Engineer: The target is a Sel1 repeat family protein from Hyphomicrobiales: MGRIEMNETQMMAASGGKEALYNLGMMYCIGRDVEIDLVSAHKWLNLAALRGNTDAKAARCEISAEMSPEEIAEAQRQARSWLQLH

The starting binder is a nanobody: QLQLVESGGGLVQAGGSMRLSCAASGTLTPKIMGWHRQAPGKQRELVARIYLRFTFYDDSVKGRFTISRDNTKNTVYLQMNSLKVEDTAVYYCAAHVRQIVDPPGVWIQYWGQGTQVTVSS

The two are predicted to dock like this:
Amino acid sequence: MGRIEMNETQMMAASGGKEALYNLGMMYCIGRDVEIDLVSAHKWLNLAALRGNTDAKAARCEISAEMSPEEIAEAQRQARSWLQLH
Amino acid sequence: QLQLVESGGGLVQAGGSMRLSCAASGTLTPKIMGWHRQAPGKQRELVARIYLRFTFYDDSVKGRFTISRDNTKNTVYLQMNSLKVEDTAVYYCAAHVRQIVDPPGVWIQYWGQGTQVTVSS
Repeated sequence: MGRIEMNETQMMAASGGKEALYNLGMMYCIGRDVEIDLVSAHKWLNLAALRGNTDAKAARCEISAEMSPEEIAEAQRQARSWLQLH
Repeated sequence: QLQLVESGGGLVQAGGSMRLSCAASGTLTPKIMGWHRQAPGKQRELVARIYLRFTFYDDSVKGRFTISRDNTKNTVYLQMNSLKVEDTAVYYCAAHVRQIVDPPGVWIQYWGQGTQVTVSS
């Protein structure tokens, strides 16, 4: 993840809206402006789903089938950590 | 091992339509497929990508281009409508395979040979 894109990701996440969090998850699923990273994708989709984005819930389910239990656990840990700081 | 073969390029008038195809073959099954393009004198840029239910389009093509995939033929398509002279480029098929071992979870990208699309005014 590049310096510029990490800052943009943090700014999108700071907006906190369920649509912005969904778009972050999508960026990592597809590799738009970032390296493809299913752990990060799962994290942001999980947070979007918690905020009420139903598409994020479905998307999280779909990518979970492609992930190991260890990857899912790490994504969940990262989501909890993010919630404690924001 | 993955091979990507593009087809469907050529010459078209502005305002016209064209459909590109990319057939994937080999022992690996790509998870993510997409299209990039490289105009003369410019860097290769992502045009559209498809993974599971997810699609991405560059802003310059949104609403005009549609990516789709036929898993029975292991083929991805790019339907290009309302073509502009600015869409003139070599279009490259790209695919990502998720590595299962050594190390697991790494994405490996493969490229096709490219197909020329020329839009005349």

Where do they meet?

Analyst: Numbering runs sequentially along each chain, without an antibody scheme. The site is mostly helical, with a nonpolar patch around target C29, I30, I36 and L38 and an acidic stretch comprising E62, E66, E70, E71 and E74. All three binder CDRs reach it. Every structure and binding effect here is computed, not measured.

Engineer: Binder P104, in CDR3, has no lasting contact with the target. What does P104F do?

Analyst: It is predicted to improve binding, and this mutant becomes the parent. The ring rests against target V39, E71 and E74. Binder P103 now touches target E70, and the backbones of P103 and G105 hydrogen-bond to target S68 and E71, respectively. The ring probably anchors the whole loop tip.

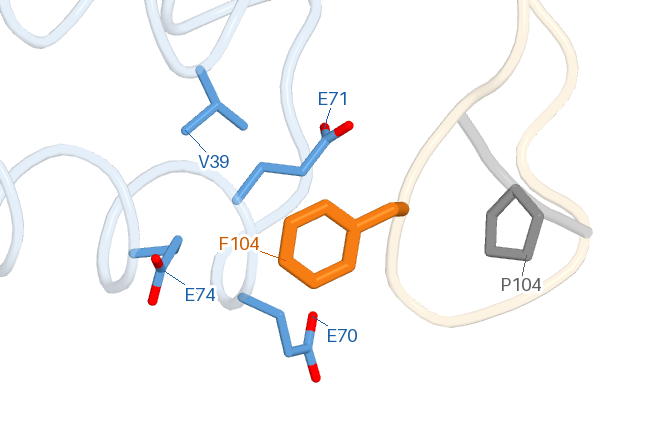
P104F near target V39, E70, E71 and E74, with the old side chain overlaid in gray, the new one orange and target residues blue. Throughout, dashed lines are the polar contacts of just the one model drawn; the text follows the consensus of the predictions, so the two can differ.

Engineer: In CDR3, R98 touches target L38, hydrogen-bonds to the E66 backbone and forms a salt bridge with E71. What about R98S?

Analyst: The mutant is predicted to bind worse. Serine holds no stable contact, probably being too short to reach those partners.

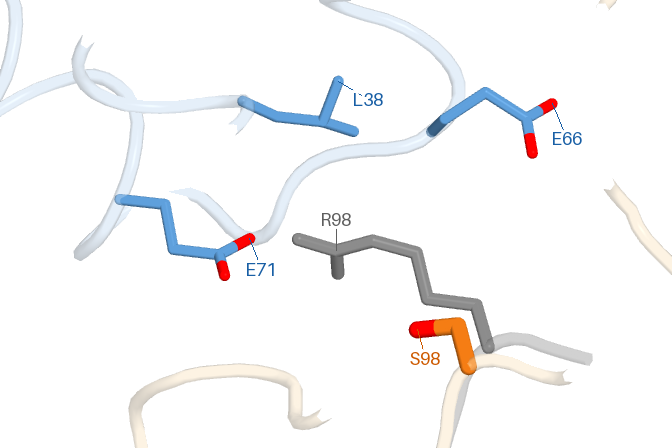
R98S beside target L38, E66 and E71.

Engineer: And R98F, replacing the same arginine?

Analyst: That is a far poorer predicted binder. Its placement on the target is too uncertain to describe contacts, though a phenyl ring cannot supply arginine's charge or hydrogen bonds.

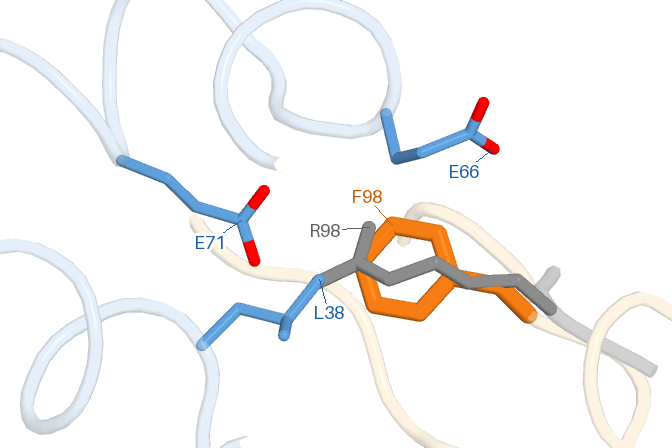
R98F with target L38, E66 and E71.

Engineer: Binder P103 lies against target E70 and bonds to S68 through its backbone. How does P103G fare?

Analyst: It is superior by the score and becomes the parent. Glycine keeps the S68 bond, binder F104 takes over the E70 contact, and binder L52 reaches target E66. A more flexible backbone may let the loop settle.

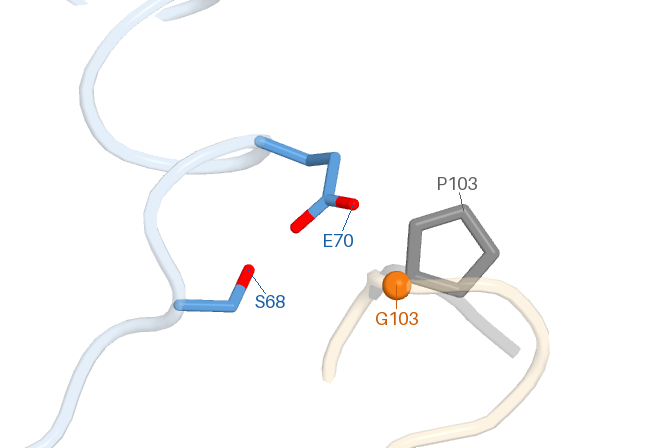
P103G beside target S68 and E70.

Engineer: L52, in CDR2, now contacts target E62, I63 and E66. What happens with L52I?

Analyst: Predicted binding is about the same, so the parent stays. Isoleucine keeps only the E62 contact, suggesting the other two contribute little.

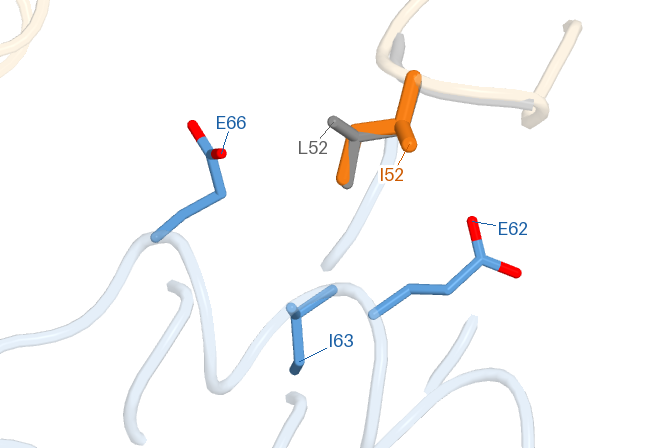
L52I near target E62, I63 and E66.

Engineer: F56, also in CDR2, rests on target I30 and R32. What about F56Y?

Analyst: The mutant is level with the parent by the score. Tyrosine covers the same pair, and its hydroxyl apparently adds nothing.

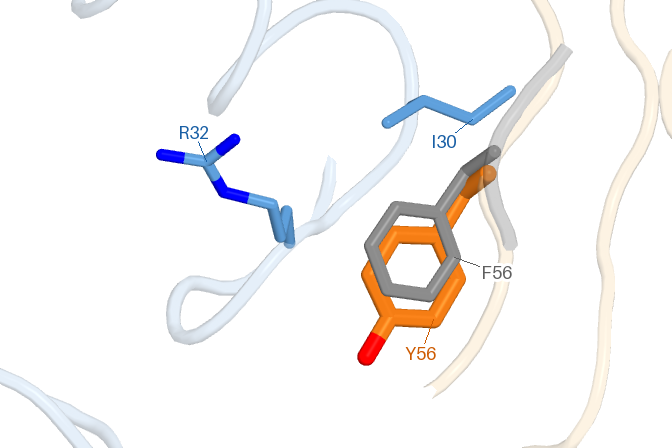
F56Y against target I30 and R32.

Engineer: Y51 in CDR2 only grazes target C29, I30, L38 and E66. What does Y51I do?

Analyst: It is predicted to impair binding. Isoleucine sits against C29, while binder F54 trades target I63 for E62. The tyrosine may help position CDR2, but the contacts give no clear explanation.

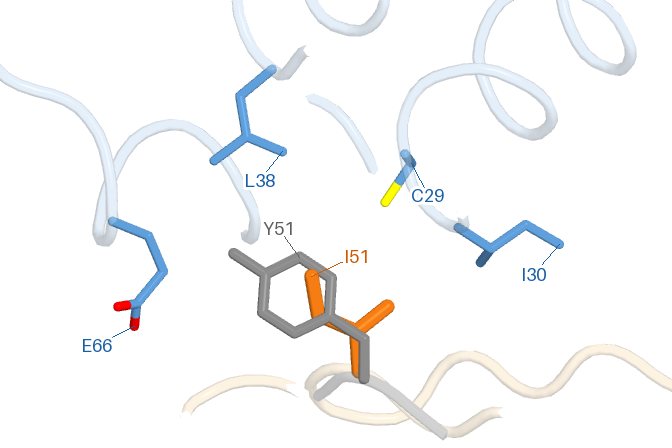
Y51I among target C29, I30, L38 and E66.

Engineer: Back at binder F56, over target I30 and R32, how does F56W compare?

Analyst: Predicted binding hardly changes. Tryptophan keeps both partners, binder Y51 gains contact with target L38, and binder F54 loses target C29. There seems to be room for a larger ring, but no reward.

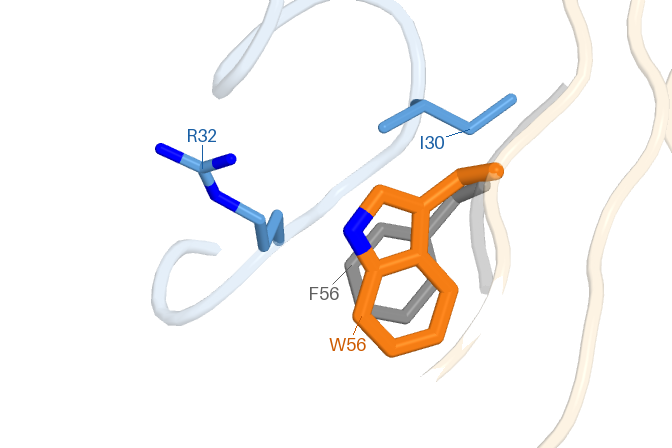
F56W against target I30 and R32.

Engineer: K31, in CDR1, forms a salt bridge with target E66. And K31L?

Analyst: This mutant is inferior by the score. Leucine touches E66 but cannot pair with its charge. Binder Y51 and I100 gain contacts while L52, R53 and F54 each lose some, so the missing salt bridge is a likely cause, though perhaps not the only one.

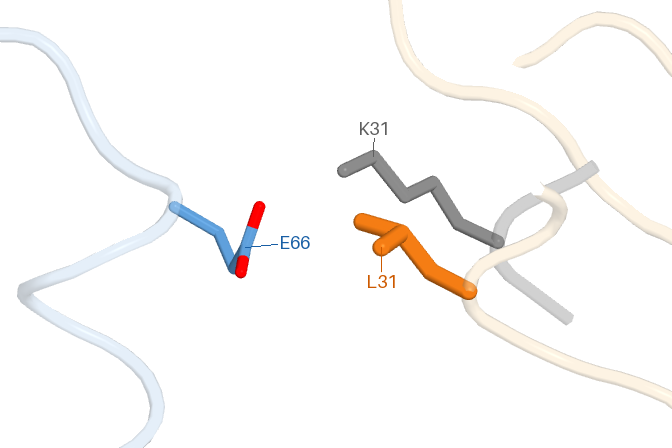
K31L beside target E66.

Engineer: Its neighbor I32 leans on target I36. What comes of I32F?

Analyst: It is predicted to bind worse. Phenylalanine still meets I36, but binder H96 no longer does, suggesting that the ring crowds it out.

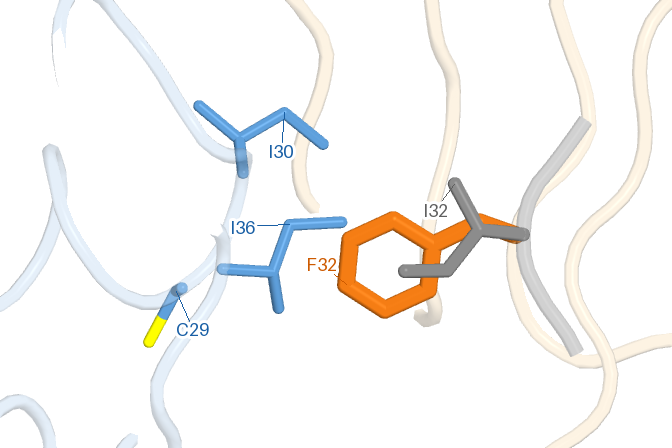
I32F near target C29, I30 and I36.

Engineer: And I32P, at that same contact?

Analyst: It is comparable to the parent by the score. Proline keeps the I36 contact, although binder F104 loses target V39. A compact nonpolar residue seems sufficient here.

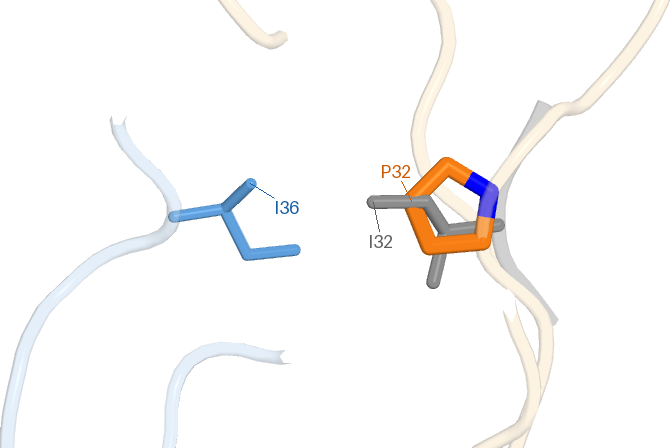
I32P beside target I36.

Engineer: I50, in CDR2, just brushes target I30. What does I50V change?

Analyst: Little, in predicted binding. Valine is equally peripheral, which probably explains the tolerance. Binder F104 again slips off target V39 without evident cost.

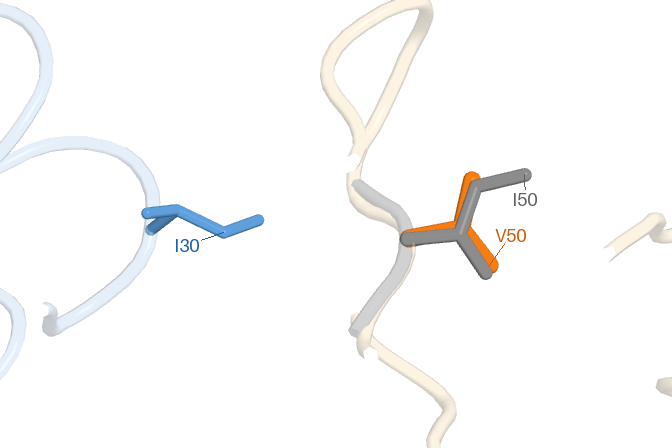
I50V near target I30.

Engineer: What about F56L, replacing the ring that covers target I30 and R32?

Analyst: It is predicted to bind about as well as the parent. Leucine holds both partners while neighboring CDR2 contacts shift, so this position apparently does not need an aromatic ring.

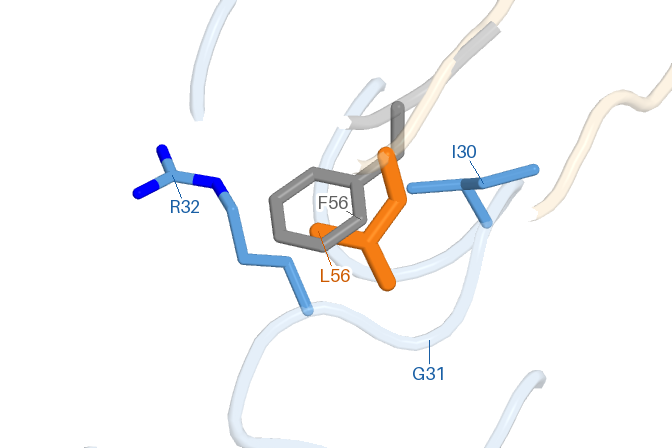
F56L with target I30, G31 and R32.

Engineer: F54, in CDR2, nestles among target M26, C29, A59 and I63. How does F54M fare?

Analyst: The two are roughly equal by the score. Methionine retains only M26 and C29, so nonpolar contact with those may be enough.

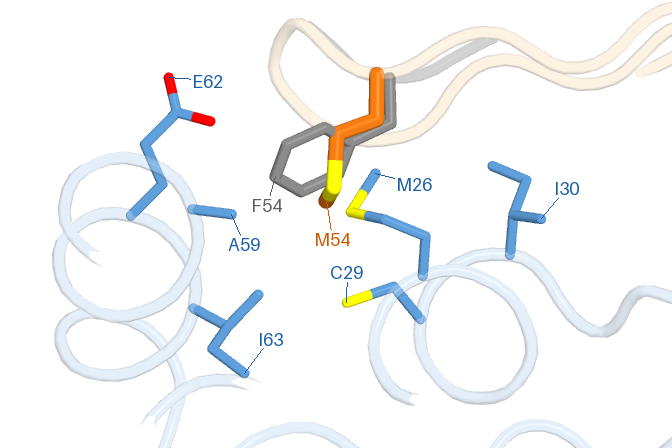
F54M among target M26, C29, A59 and I63.

Engineer: The backbone of G105, in CDR3, hydrogen-bonds to target E71. What does G105N do?

Analyst: It gives a poorer predicted binder. Asparagine only skims target S68 and E71. Binder G103 loses its S68 bond, and F104 loses target V39 and E70. The loop tip probably needs glycine's small size or backbone freedom.

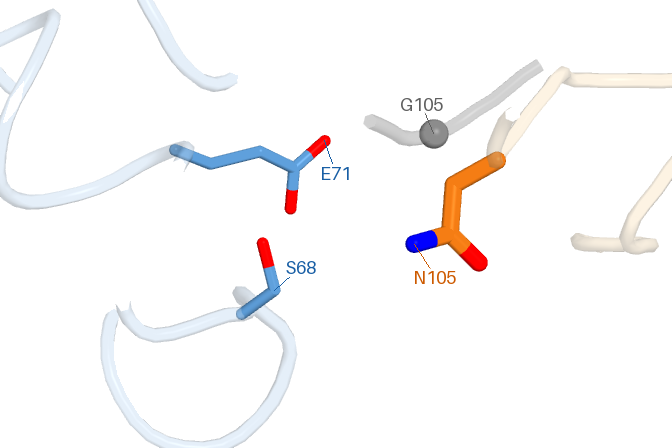
G105N near target S68 and E71.

Engineer: And R98G, replacing the arginine that reaches target L38, E66 and E71?

Analyst: The edit is predicted to impair binding. Like serine, glycine makes no persistent contact, which again points to the loss of a long, charged side chain.

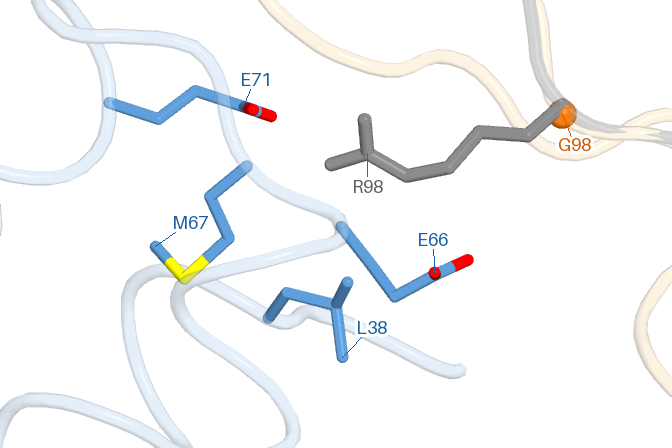
R98G with target L38, E66, M67 and E71.

Engineer: What about G105E, at the glycine bonded to target E71?

Analyst: That mutant is predicted to bind far worse. Binder G103 and F104 lose the same contacts as with asparagine, and a negative charge now sits close to E71. Repulsion plausibly explains the extra penalty.

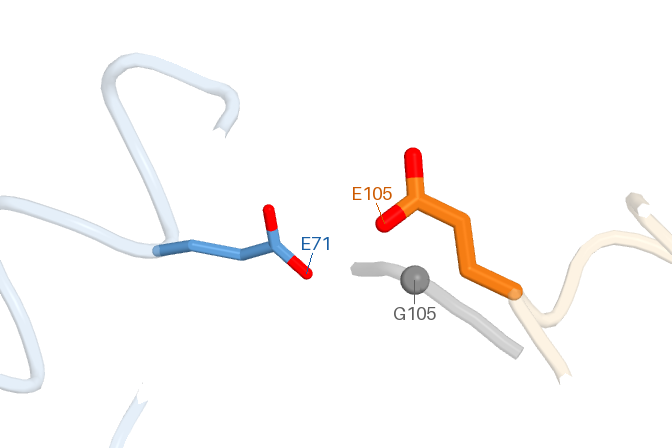
G105E beside target E71.

Engineer: R53, in CDR2, lies against target E62 and forms a salt bridge with it. How does R53S compare?

Analyst: It is predicted to bind better and becomes the parent. Serine hydrogen-bonds to E62 through both backbone and side chain, and binder F54 gains contact with E62 too. The small residue may allow a closer fit that outweighs the salt bridge.

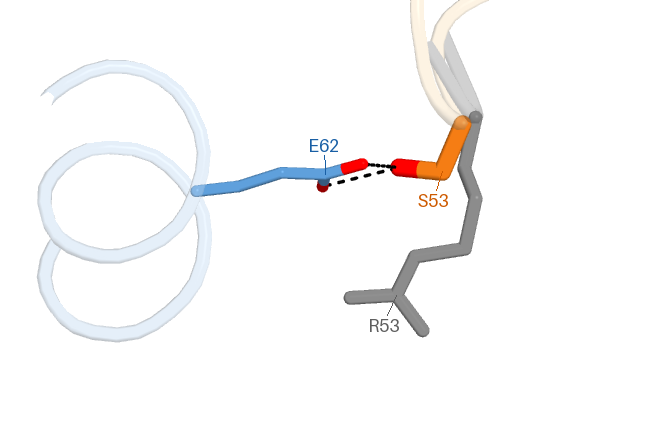
R53S beside target E62.

Engineer: Binder R98 still engages target L38, E66 and E71. What does R98K do?

Analyst: Predicted binding is essentially unchanged, so arginine stays. Lysine loses L38 but keeps the bond to the E66 backbone and the E71 salt bridge, suggesting that these polar contacts matter most.

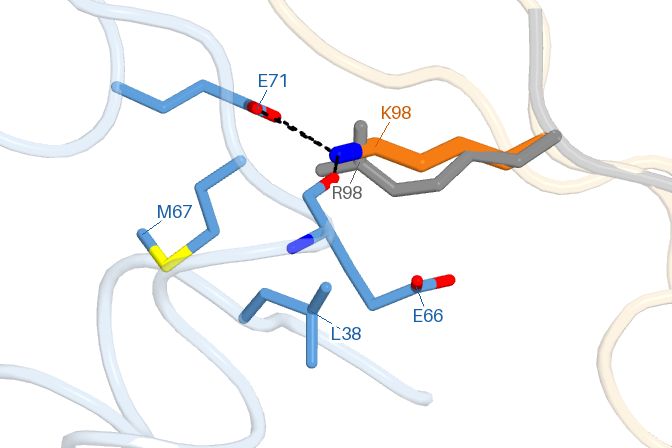
R98K with target L38, E66, M67 and E71.

Engineer: Which design is best overall?

Analyst: The one carrying R53S, P103G and P104F. It is predicted to bind far better than the start, with a confidently modelled interface: QLQLVESGGGLVQAGGSMRLSCAASGTLTPKIMGWHRQAPGKQRELVARIYLSFTFYDDSVKGRFTISRDNTKNTVYLQMNSLKVEDTAVYYCAAHVRQIVDGFGVWIQYWGQGTQVTVSS

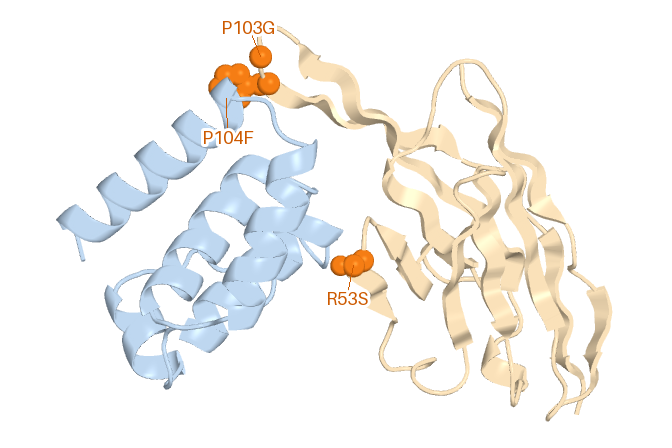
The final complex, with the target pale blue, the binder pale orange and the side chains changed by R53S, P103G and P104F as orange spheres.

Engineer: What does this target want from a binder?

Analyst: In CDR3, the predictions favor phenylalanine at 104 against target E70, E71 and E74, flanked by glycines whose backbones bond to S68 and E71. They favor long, positive side chains at binder 31 and 98, paired with target E66 and E71. Not every glutamate needs a countercharge, though: at binder 53, a small hydrogen-bonding serine suits target E62 better.

On the nonpolar side, the predictions favor a compact residue at binder 32 and tyrosine over isoleucine at 51, while 52, 54 and 56 accept other hydrophobic side chains. Binder R49 on target I30, and binder H96 and W107 on target I36, complete the modelled interface, though no edit tests them. The things to avoid are losing the charge at binder 31 or 98, a bulky ring at 32, and replacing glycine at 105, especially with an acidic residue next to target E71.